# Nanobody design against a Chloroflexota NUDIX protein

The target was a NUDIX domain-containing protein from Chloroflexota, and the sequence used may be just one domain of it.

Target sequence: MDQGGGRTWDGRPVSPEPPYGATVVVYRRGVGGVEFLVLHRAHEGVGYEGEWAWTPPSGARYPGEPIEECAARELREETGLTLPLERTGYGDERWYVYMAEAEPGDEVRLGEEHDRCEWVGAEEAIRRCLPEQVSAPLRSVARDLEVDGC

The starting binder was a nanobody (VHH) of 125 residues: EVQLVESGGGLVQPGGSLRLSCAASGVTSGLNVAGWFRQAPGKGREFVATHTRSGTSVRTNYADSVKGRFTISRDNAGNSVYLQMNSLRAEDTAVYYCLFGRLYFGVWVDEDAYWGQGTQVTVSS

Predicted complex (target, then binder):
Amino acid sequence: MDQGGGRTWDGRPVSPEPPYGATVVVYRRGVGGVEFLVLHRAHEGVGYEGEWAWTPPSGARYPGEPIEECAARELREETGLTLPLERTGYGDERWYVYMAEAEPGDEVRLGEEHDRCEWVGAEEAIRRCLPEQVSAPLRSVARDLEVDGC
Amino acid sequence: EVQLVESGGGLVQPGGSLRLSCAASGVTSGLNVAGWFRQAPGKGREFVATHTRSGTSVRTNYADSVKGRFTISRDNAGNSVYLQMNSLRAEDTAVYYCLFGRLYFGVWVDEDAYWGQGTQVTVSS
């Protein structure tokens, strides 16, 4: 059986059926408001700041992998975090979006695919994370969290 | 709205060489992936090679069966992809399809790719 369907940029197979992957919008609450975790992809080059350079934790679903397990796995592999995940209504049938709250003491440990990370406010996260497919879920989650805040 | 025109297929003896070309027309900006798949009679479509641009990086990937014999390349404008096939064997006989695709969170999927019509490569004595 040929392995039809998609591949990652480095040639690994991706699930032939949607969803093809997931994003986990990780946030934390601080004195100055809500901050979001954004990761810089190492293979883009250290100085690259264009499209797909910065994203929340995210990654591709293996063939046969349940999407919720994919989201948890990608979060753990990319950040070292294990957090309760909540599926949002954002994203689409091809790419699911989850959200997760981190505590201020949770420590990020980057995997090999990322060379740096930052906790940034909503405006900066939305500005930095391109293209629209990346920034739209961030904007939506940020709006939801603002309504629920003090 | 992207159309792909393949060329360079044909009949060749074992041990020979062919160079496949695929020219894309239409808007190709943002098509990070260019590549080749092949399909032998009675078999499914098989990965051959990809050339992927991501940020400032370029990555090539090959099926194990062609590694060291085939070389994929893409012109600087990104509108054409090539497959240099050396040391051809009978098992390389297939219809070769080019593709162009877009990365989405570092992933491309074949349902979103543009595919050529295919060019026949026949390796026979």

The site on the target included the glycine-rich N-terminal stretch leading to R7 and W9, loop residues such as Y20, H43, E44, W52 and R94, the strand residue W95 and the helical residue Q133. The starting nanobody met it mainly through CDR2 and CDR3. Numbering is sequential along each chain and follows no antibody scheme.

Every structure and outcome described here was computed, and none was measured. A script chose the mutations, and each variant was compared with the working design, meaning the best one up to that point.

## F105T

F105T, in CDR3, was predicted to be damaging. The phenylalanine had rested against the target's W52, T55, S58, W95 and V134, whereas threonine reached only the tryptophans. The binder's neighboring Y104 also lost touch with W52. A short, partly polar side chain probably left too much of this largely hydrophobic pocket empty.

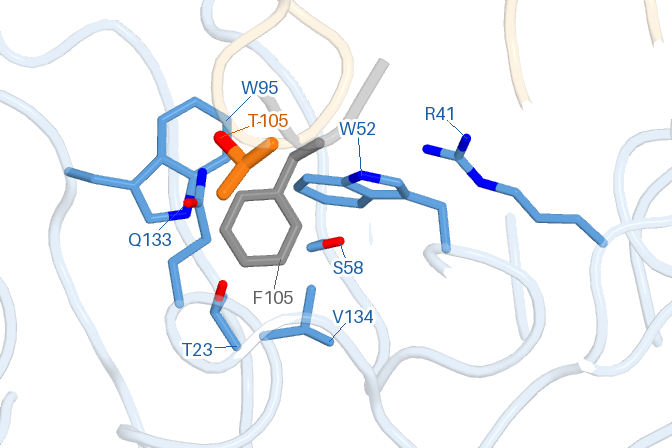
F105T beside the target's W52, W95 and V134, with the old side chain in gray, the new one in orange and target residues in blue. Each close-up shows one of several predicted models, with close polar atoms joined by dashes; the text goes by what most predictions agree on, which may be fewer bonds.

## V109W

V109W was predicted to be severely harmful, and the variant had no reliable docked structure. This CDR3 valine had sat against the target's G6 and Y20. Tryptophan may have been too bulky for that space, although there were no trustworthy new contacts to confirm it.

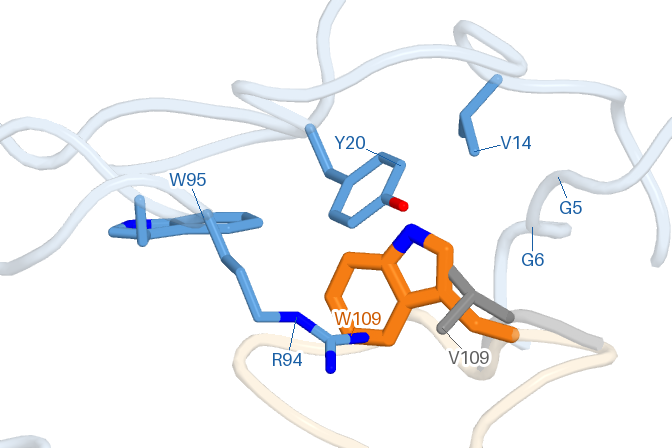
V109W with the target's G6, V14 and Y20.

## F105G

The F105G variant scored below the working design. Where phenylalanine had filled the pocket, glycine only grazed the target's R41 and W52, and the binder's Y104 came away from both W52 and W95. This suggested that a large side chain at 105 supplied contact of its own and also helped hold its neighbor in place.

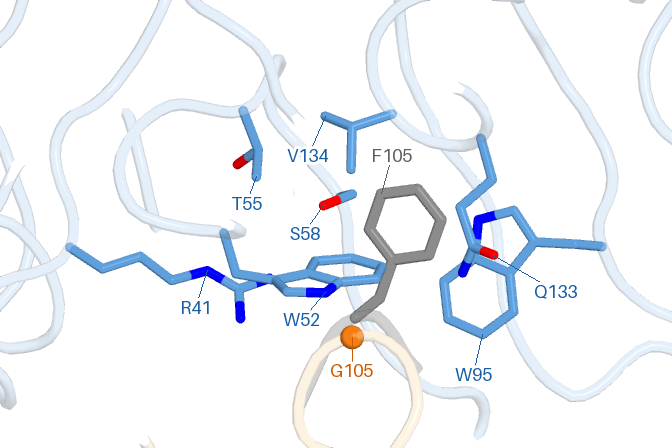
F105G among the target's R41, W52, W95 and V134.

## L103I and D112E

Together, L103I and D112E were predicted to destabilize the complex greatly, leaving the binding mode uncertain. In CDR3, L103 had leaned on the target's W9 and D112 had formed a salt bridge with its R94. Both mutations preserved chemical character, but isoleucine branches closer to the backbone and glutamate holds its charge farther out. Either change in shape could have been responsible.

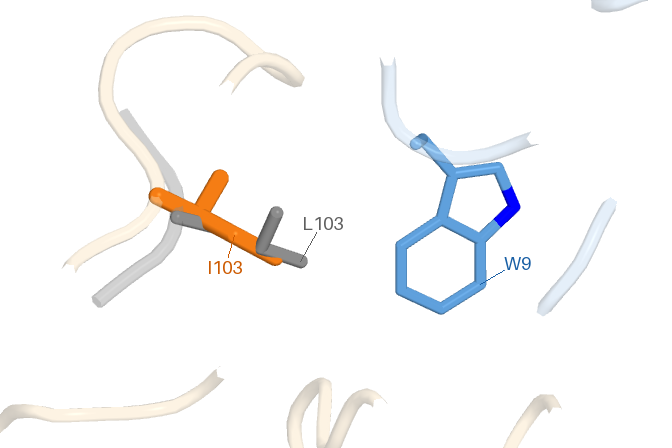
L103I next to the target's W9.

## D110T

D110T was predicted to be tolerated, with no real gain, so the working design kept aspartate. That CDR3 residue had lain against the target's G5 and hydrogen-bonded to its backbone. Threonine bonded to the backbone of G4 instead and touched both glycines. A small polar group seemed sufficient here, even without a charge.

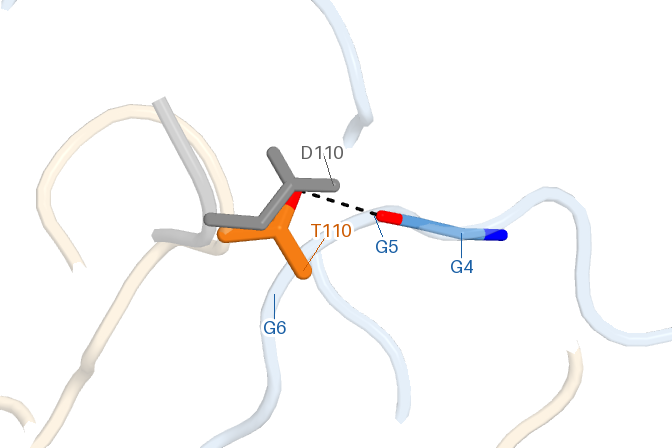
D110T along the target's G4, G5 and G6.

## L103T

L103T scored below the working design. Leucine's contact with the target's W9 disappeared, and threonine merely brushed W52. The shorter, more polar side chain was probably a poor partner for the indole ring of W9.

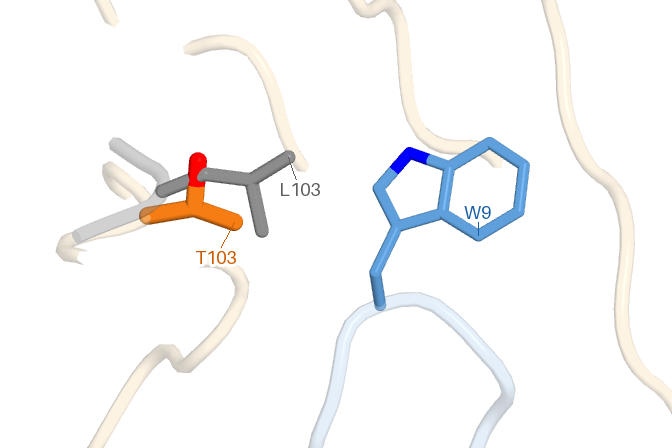
L103T and the target's W9.

## L103Y

For L103Y, the prediction was heavily damaging, and the nanobody could not be placed with confidence. Tyrosine replaced the leucine that had touched the target's W9 with a longer, rigid ring. Since both a smaller and a larger residue had fared worse, the position appeared to need a close match in size and shape.

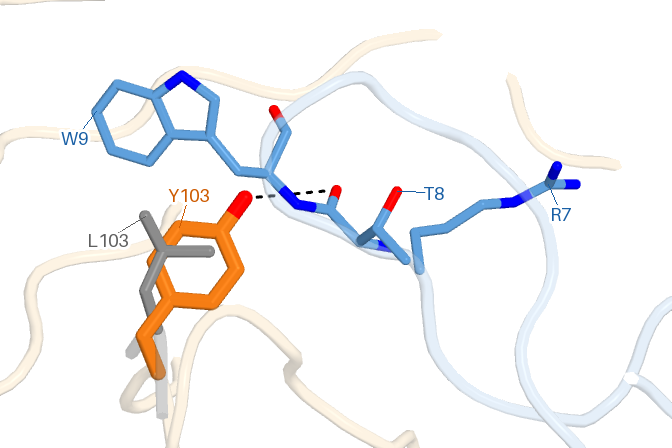
L103Y near the target's R7, T8 and W9.

## Y104F and V107P

The CDR3 pair Y104F and V107P scored far below the working design and yielded no dependable model of the complex. Y104 had contacted the target's W52, W95 and Q133, and V107 its V14 and A60. Phenylalanine removed a hydroxyl, while proline constrained the backbone between the binder's G106 and W108, which paired with the target's main chain at W9 and R7. Disturbing that pairing was a plausible cause, but neither mutation was tried alone.

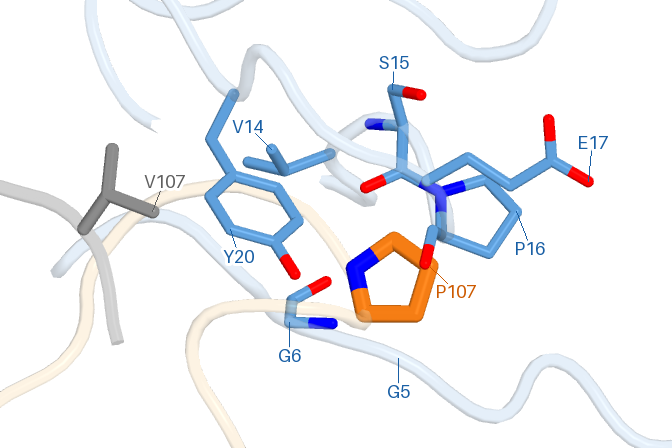
V107P near the target's V14, P16 and Y20, with the variant laid onto the earlier design's pose.

## V109P

V109P was predicted to be very harmful, with no credible bound arrangement. Proline is close to valine in size, so bulk was unlikely to explain the loss of the fit against the target's G6 and Y20. It does restrict the backbone and remove an amide hydrogen, which may have distorted the loop beside the binder's W108.

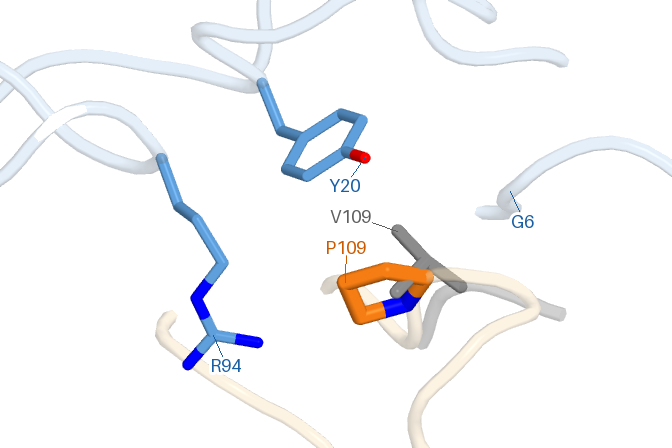
V109P with the target's G6, Y20 and R94.

## F105Y

F105Y was predicted to be advantageous and became part of the working design. Tyrosine kept the ring's contacts with the target's W52, T55, S58, W95 and V134 and added a hydrogen bond to the backbone of Q133. Elsewhere, the binder's S54 lost its bond to the target's H43. The gain may have come from adding a polar anchor while keeping the pocket filled.

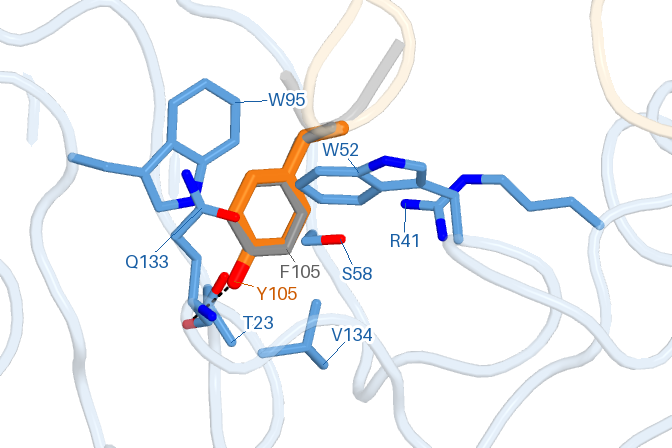
F105Y amid the target's W52, W95, Q133 and V134.

## Y105K

Y105K scored below the new working design. Lysine still reached the target's W52 and W95 and bonded to the Q133 backbone, but it gave up T55, S58 and V134. In CDR2, G55 and T56 lost their hydrogen bonds to the target's E44, while S57 gained one. The bond to Q133 was evidently not enough, and a charge in these hydrophobic surroundings was probably costly.

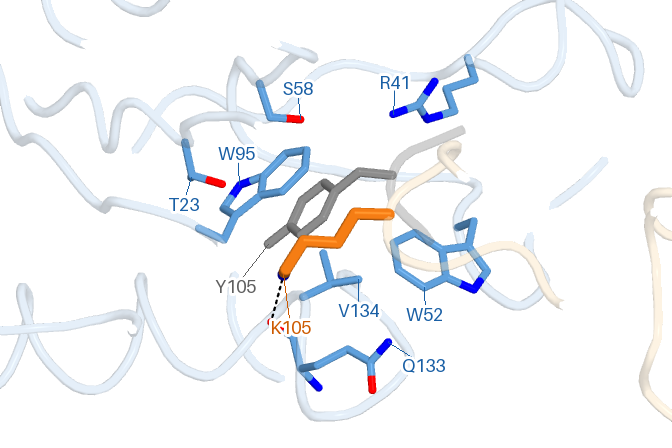
Y105K with the target's W52, W95 and Q133.

## E111L

E111L was predicted to destabilize the complex. This CDR3 glutamate had lain against the target's Y20, hydrogen-bonded to it and made a salt bridge with R94. Leucine could form neither polar interaction and only skimmed P16 and Y20. The binder's T56 also lost its bonds to the backbone of the target's E44. The spot beside Y20 and R94 appeared to suit an acidic hydrogen-bond acceptor.

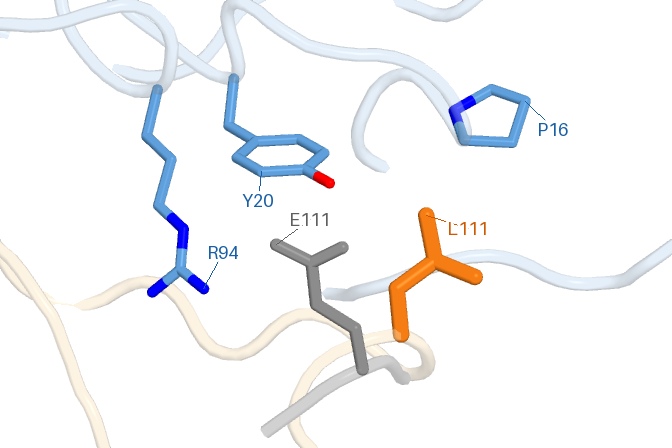
E111L near the target's P16, Y20 and R94.

## S54K and G55L

In CDR2, the combination of S54K and G55L was predicted to be harmful. Serine had hydrogen-bonded to the target's E44, whereas lysine bonded to H43 and lay against both residues. Leucine kept the glycine's backbone bond to E44 and added contact with the target's Y48. However, the binder's T56 lost its main-chain pairing with E44, and S57 its bond to the H43 backbone. Those losses may have outweighed the new packing, though the effect could not be assigned to either mutation.

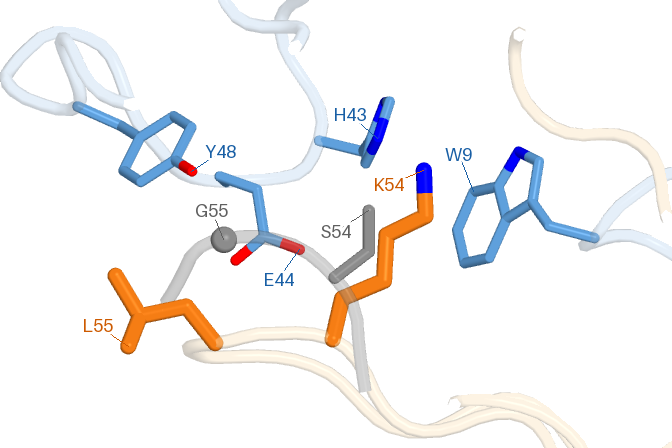
S54K and G55L beside the target's H43, E44 and Y48.

## D110I

D110I was predicted to be strongly damaging. In the working design, aspartate had touched the target's G4 and G5 and bonded to the backbone of G5 and G6. Isoleucine touched D2 and G4 and bonded to G5 through its own main chain only. The binder's V109 gained contact with G5, but W108 came off G6 and T56 lost its bonds to the E44 backbone. Because the similarly branched threonine had been tolerated, the likely problem was the lack of a polar group facing the target's exposed backbone.

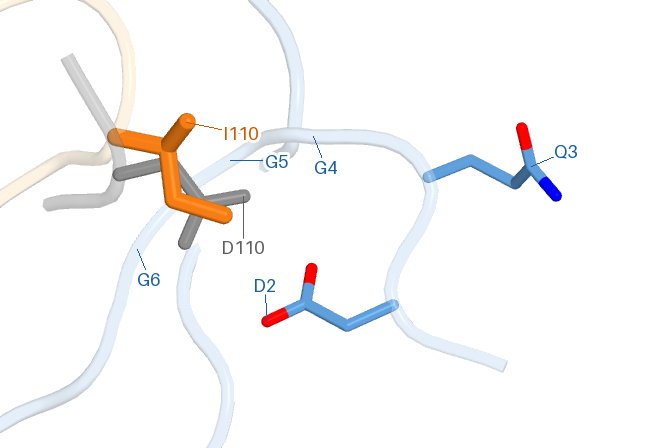
D110I along the target's N-terminal residues D2 to G6.

## S54A

S54A was predicted to be harmless but scored about level with the working design and was not kept. Alanine gave up serine's hydrogen bond to the target's E44 and made only glancing contact with it and H43. The binder's G55 also lost its bond to E44, while framework residue R45 picked up the target's M1. The serine hydroxyl therefore seemed to contribute little.

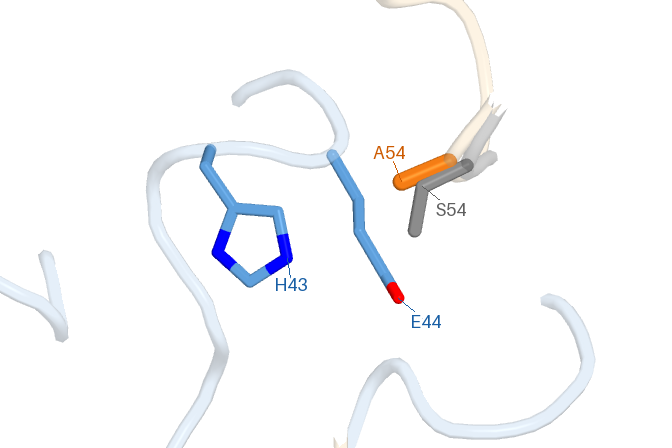
S54A next to the target's H43 and E44.

## S54F and R59F

S54F and R59F together were predicted to be helpful, and both entered the working design. F54 traded serine's bond to the target's E44 for packing against W9, R41, H43 and W52. F59, also in CDR2, kept arginine's contact with W9 and added H43. The hydrogen bonds to E44 rearranged, with the binder's G55 dropping out, T56 bonding differently and S57 joining in. Aromatic rings plausibly suited this cluster of flat side chains, but the share owed to each mutation was unknown.

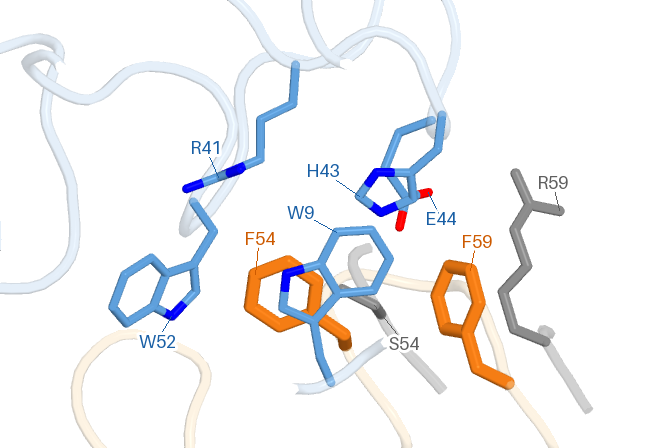
S54F and R59F among the target's W9, R41, H43, E44 and W52.

## F59I

With F59I, the design scored below its predecessor. Isoleucine stayed on the target's W9 but did not reach H43. The binder's Y105 lost its bond to the backbone of the target's Q133, although L103 and D110 gained contact with W9 and G5, respectively. Hydrophobicity alone seemed insufficient at 59, where a broad ring could span both W9 and H43.

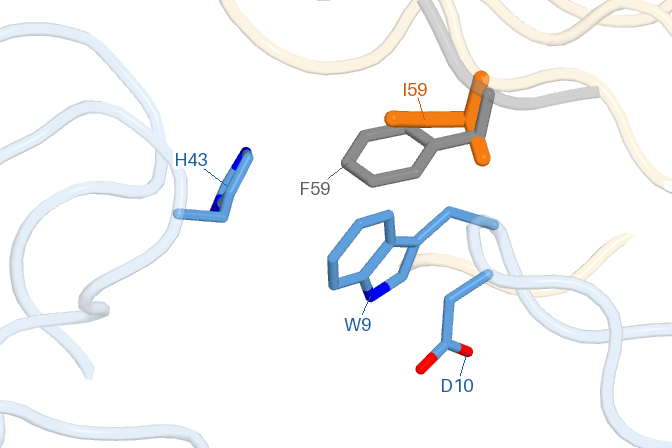
F59I with the target's W9, D10 and H43.

## Y105M

Y105M was predicted to stabilize the complex and was carried forward. By this stage, tyrosine packed against the target's W95 and Q133 and no longer against W52. Methionine kept that packing and the hydrogen bond from its own backbone to Q133, losing the side-chain bond to the Q133 backbone. The binder's Y104 gained contact with the target's W95, and T56 with Y48. A flexible, uncharged chain may have let its neighbors settle better, though the contacts at 105 itself did not explain the gain.

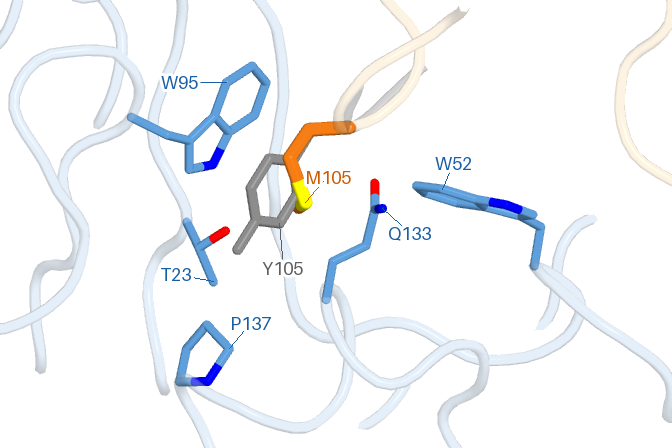
Y105M beside the target's W52, W95 and Q133.

## The final design

The best design overall carried S54F, R59F and F105M, the last reached by way of tyrosine. It scored far above the starting nanobody, and its interface was predicted with confidence.

Final sequence: EVQLVESGGGLVQPGGSLRLSCAASGVTSGLNVAGWFRQAPGKGREFVATHTRFGTSVFTNYADSVKGRFTISRDNAGNSVYLQMNSLRAEDTAVYYCLFGRLYMGVWVDEDAYWGQGTQVTVSS

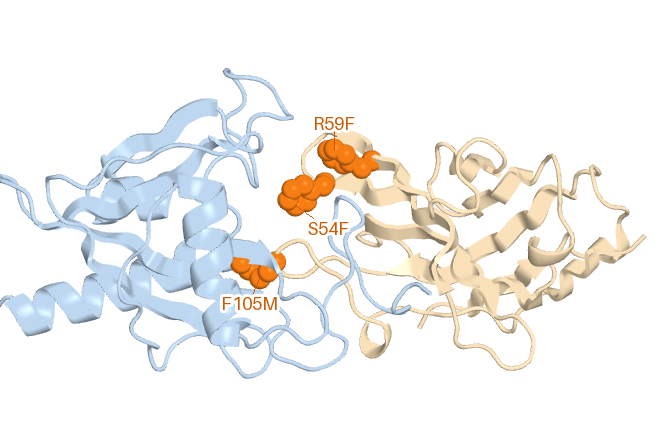
The whole final complex, with the target in pale blue, the binder in pale orange and the side chains that differ from the start as orange spheres.

## What this target wants from a binder

The predictions favored a large, uncharged side chain at binder position 105, against the target's W95 and Q133. Tyrosine improved on phenylalanine, and methionine improved on tyrosine once CDR2 had changed. Small or charged residues did worse. In CDR2, the models favored phenylalanines at 54 and 59 around the target's W9 and H43, with T56 and S57 hydrogen-bonding to E44.

The rest of the modelled interface relied largely on CDR3, where G106 and W108 paired with the target's backbone at W9 and R7. The predictions favored keeping leucine at 103, valine at 109, a small polar residue at 110 and glutamate at 111 facing the target's Y20. Y104, V107 and the D112 salt bridge to the target's R94 were also retained, but were only ever changed in paired mutations.

The changes to avoid, according to the predictions, were threonine or tyrosine at 103, tryptophan or proline at 109, and the hydrophobic replacements tried at 110 and 111.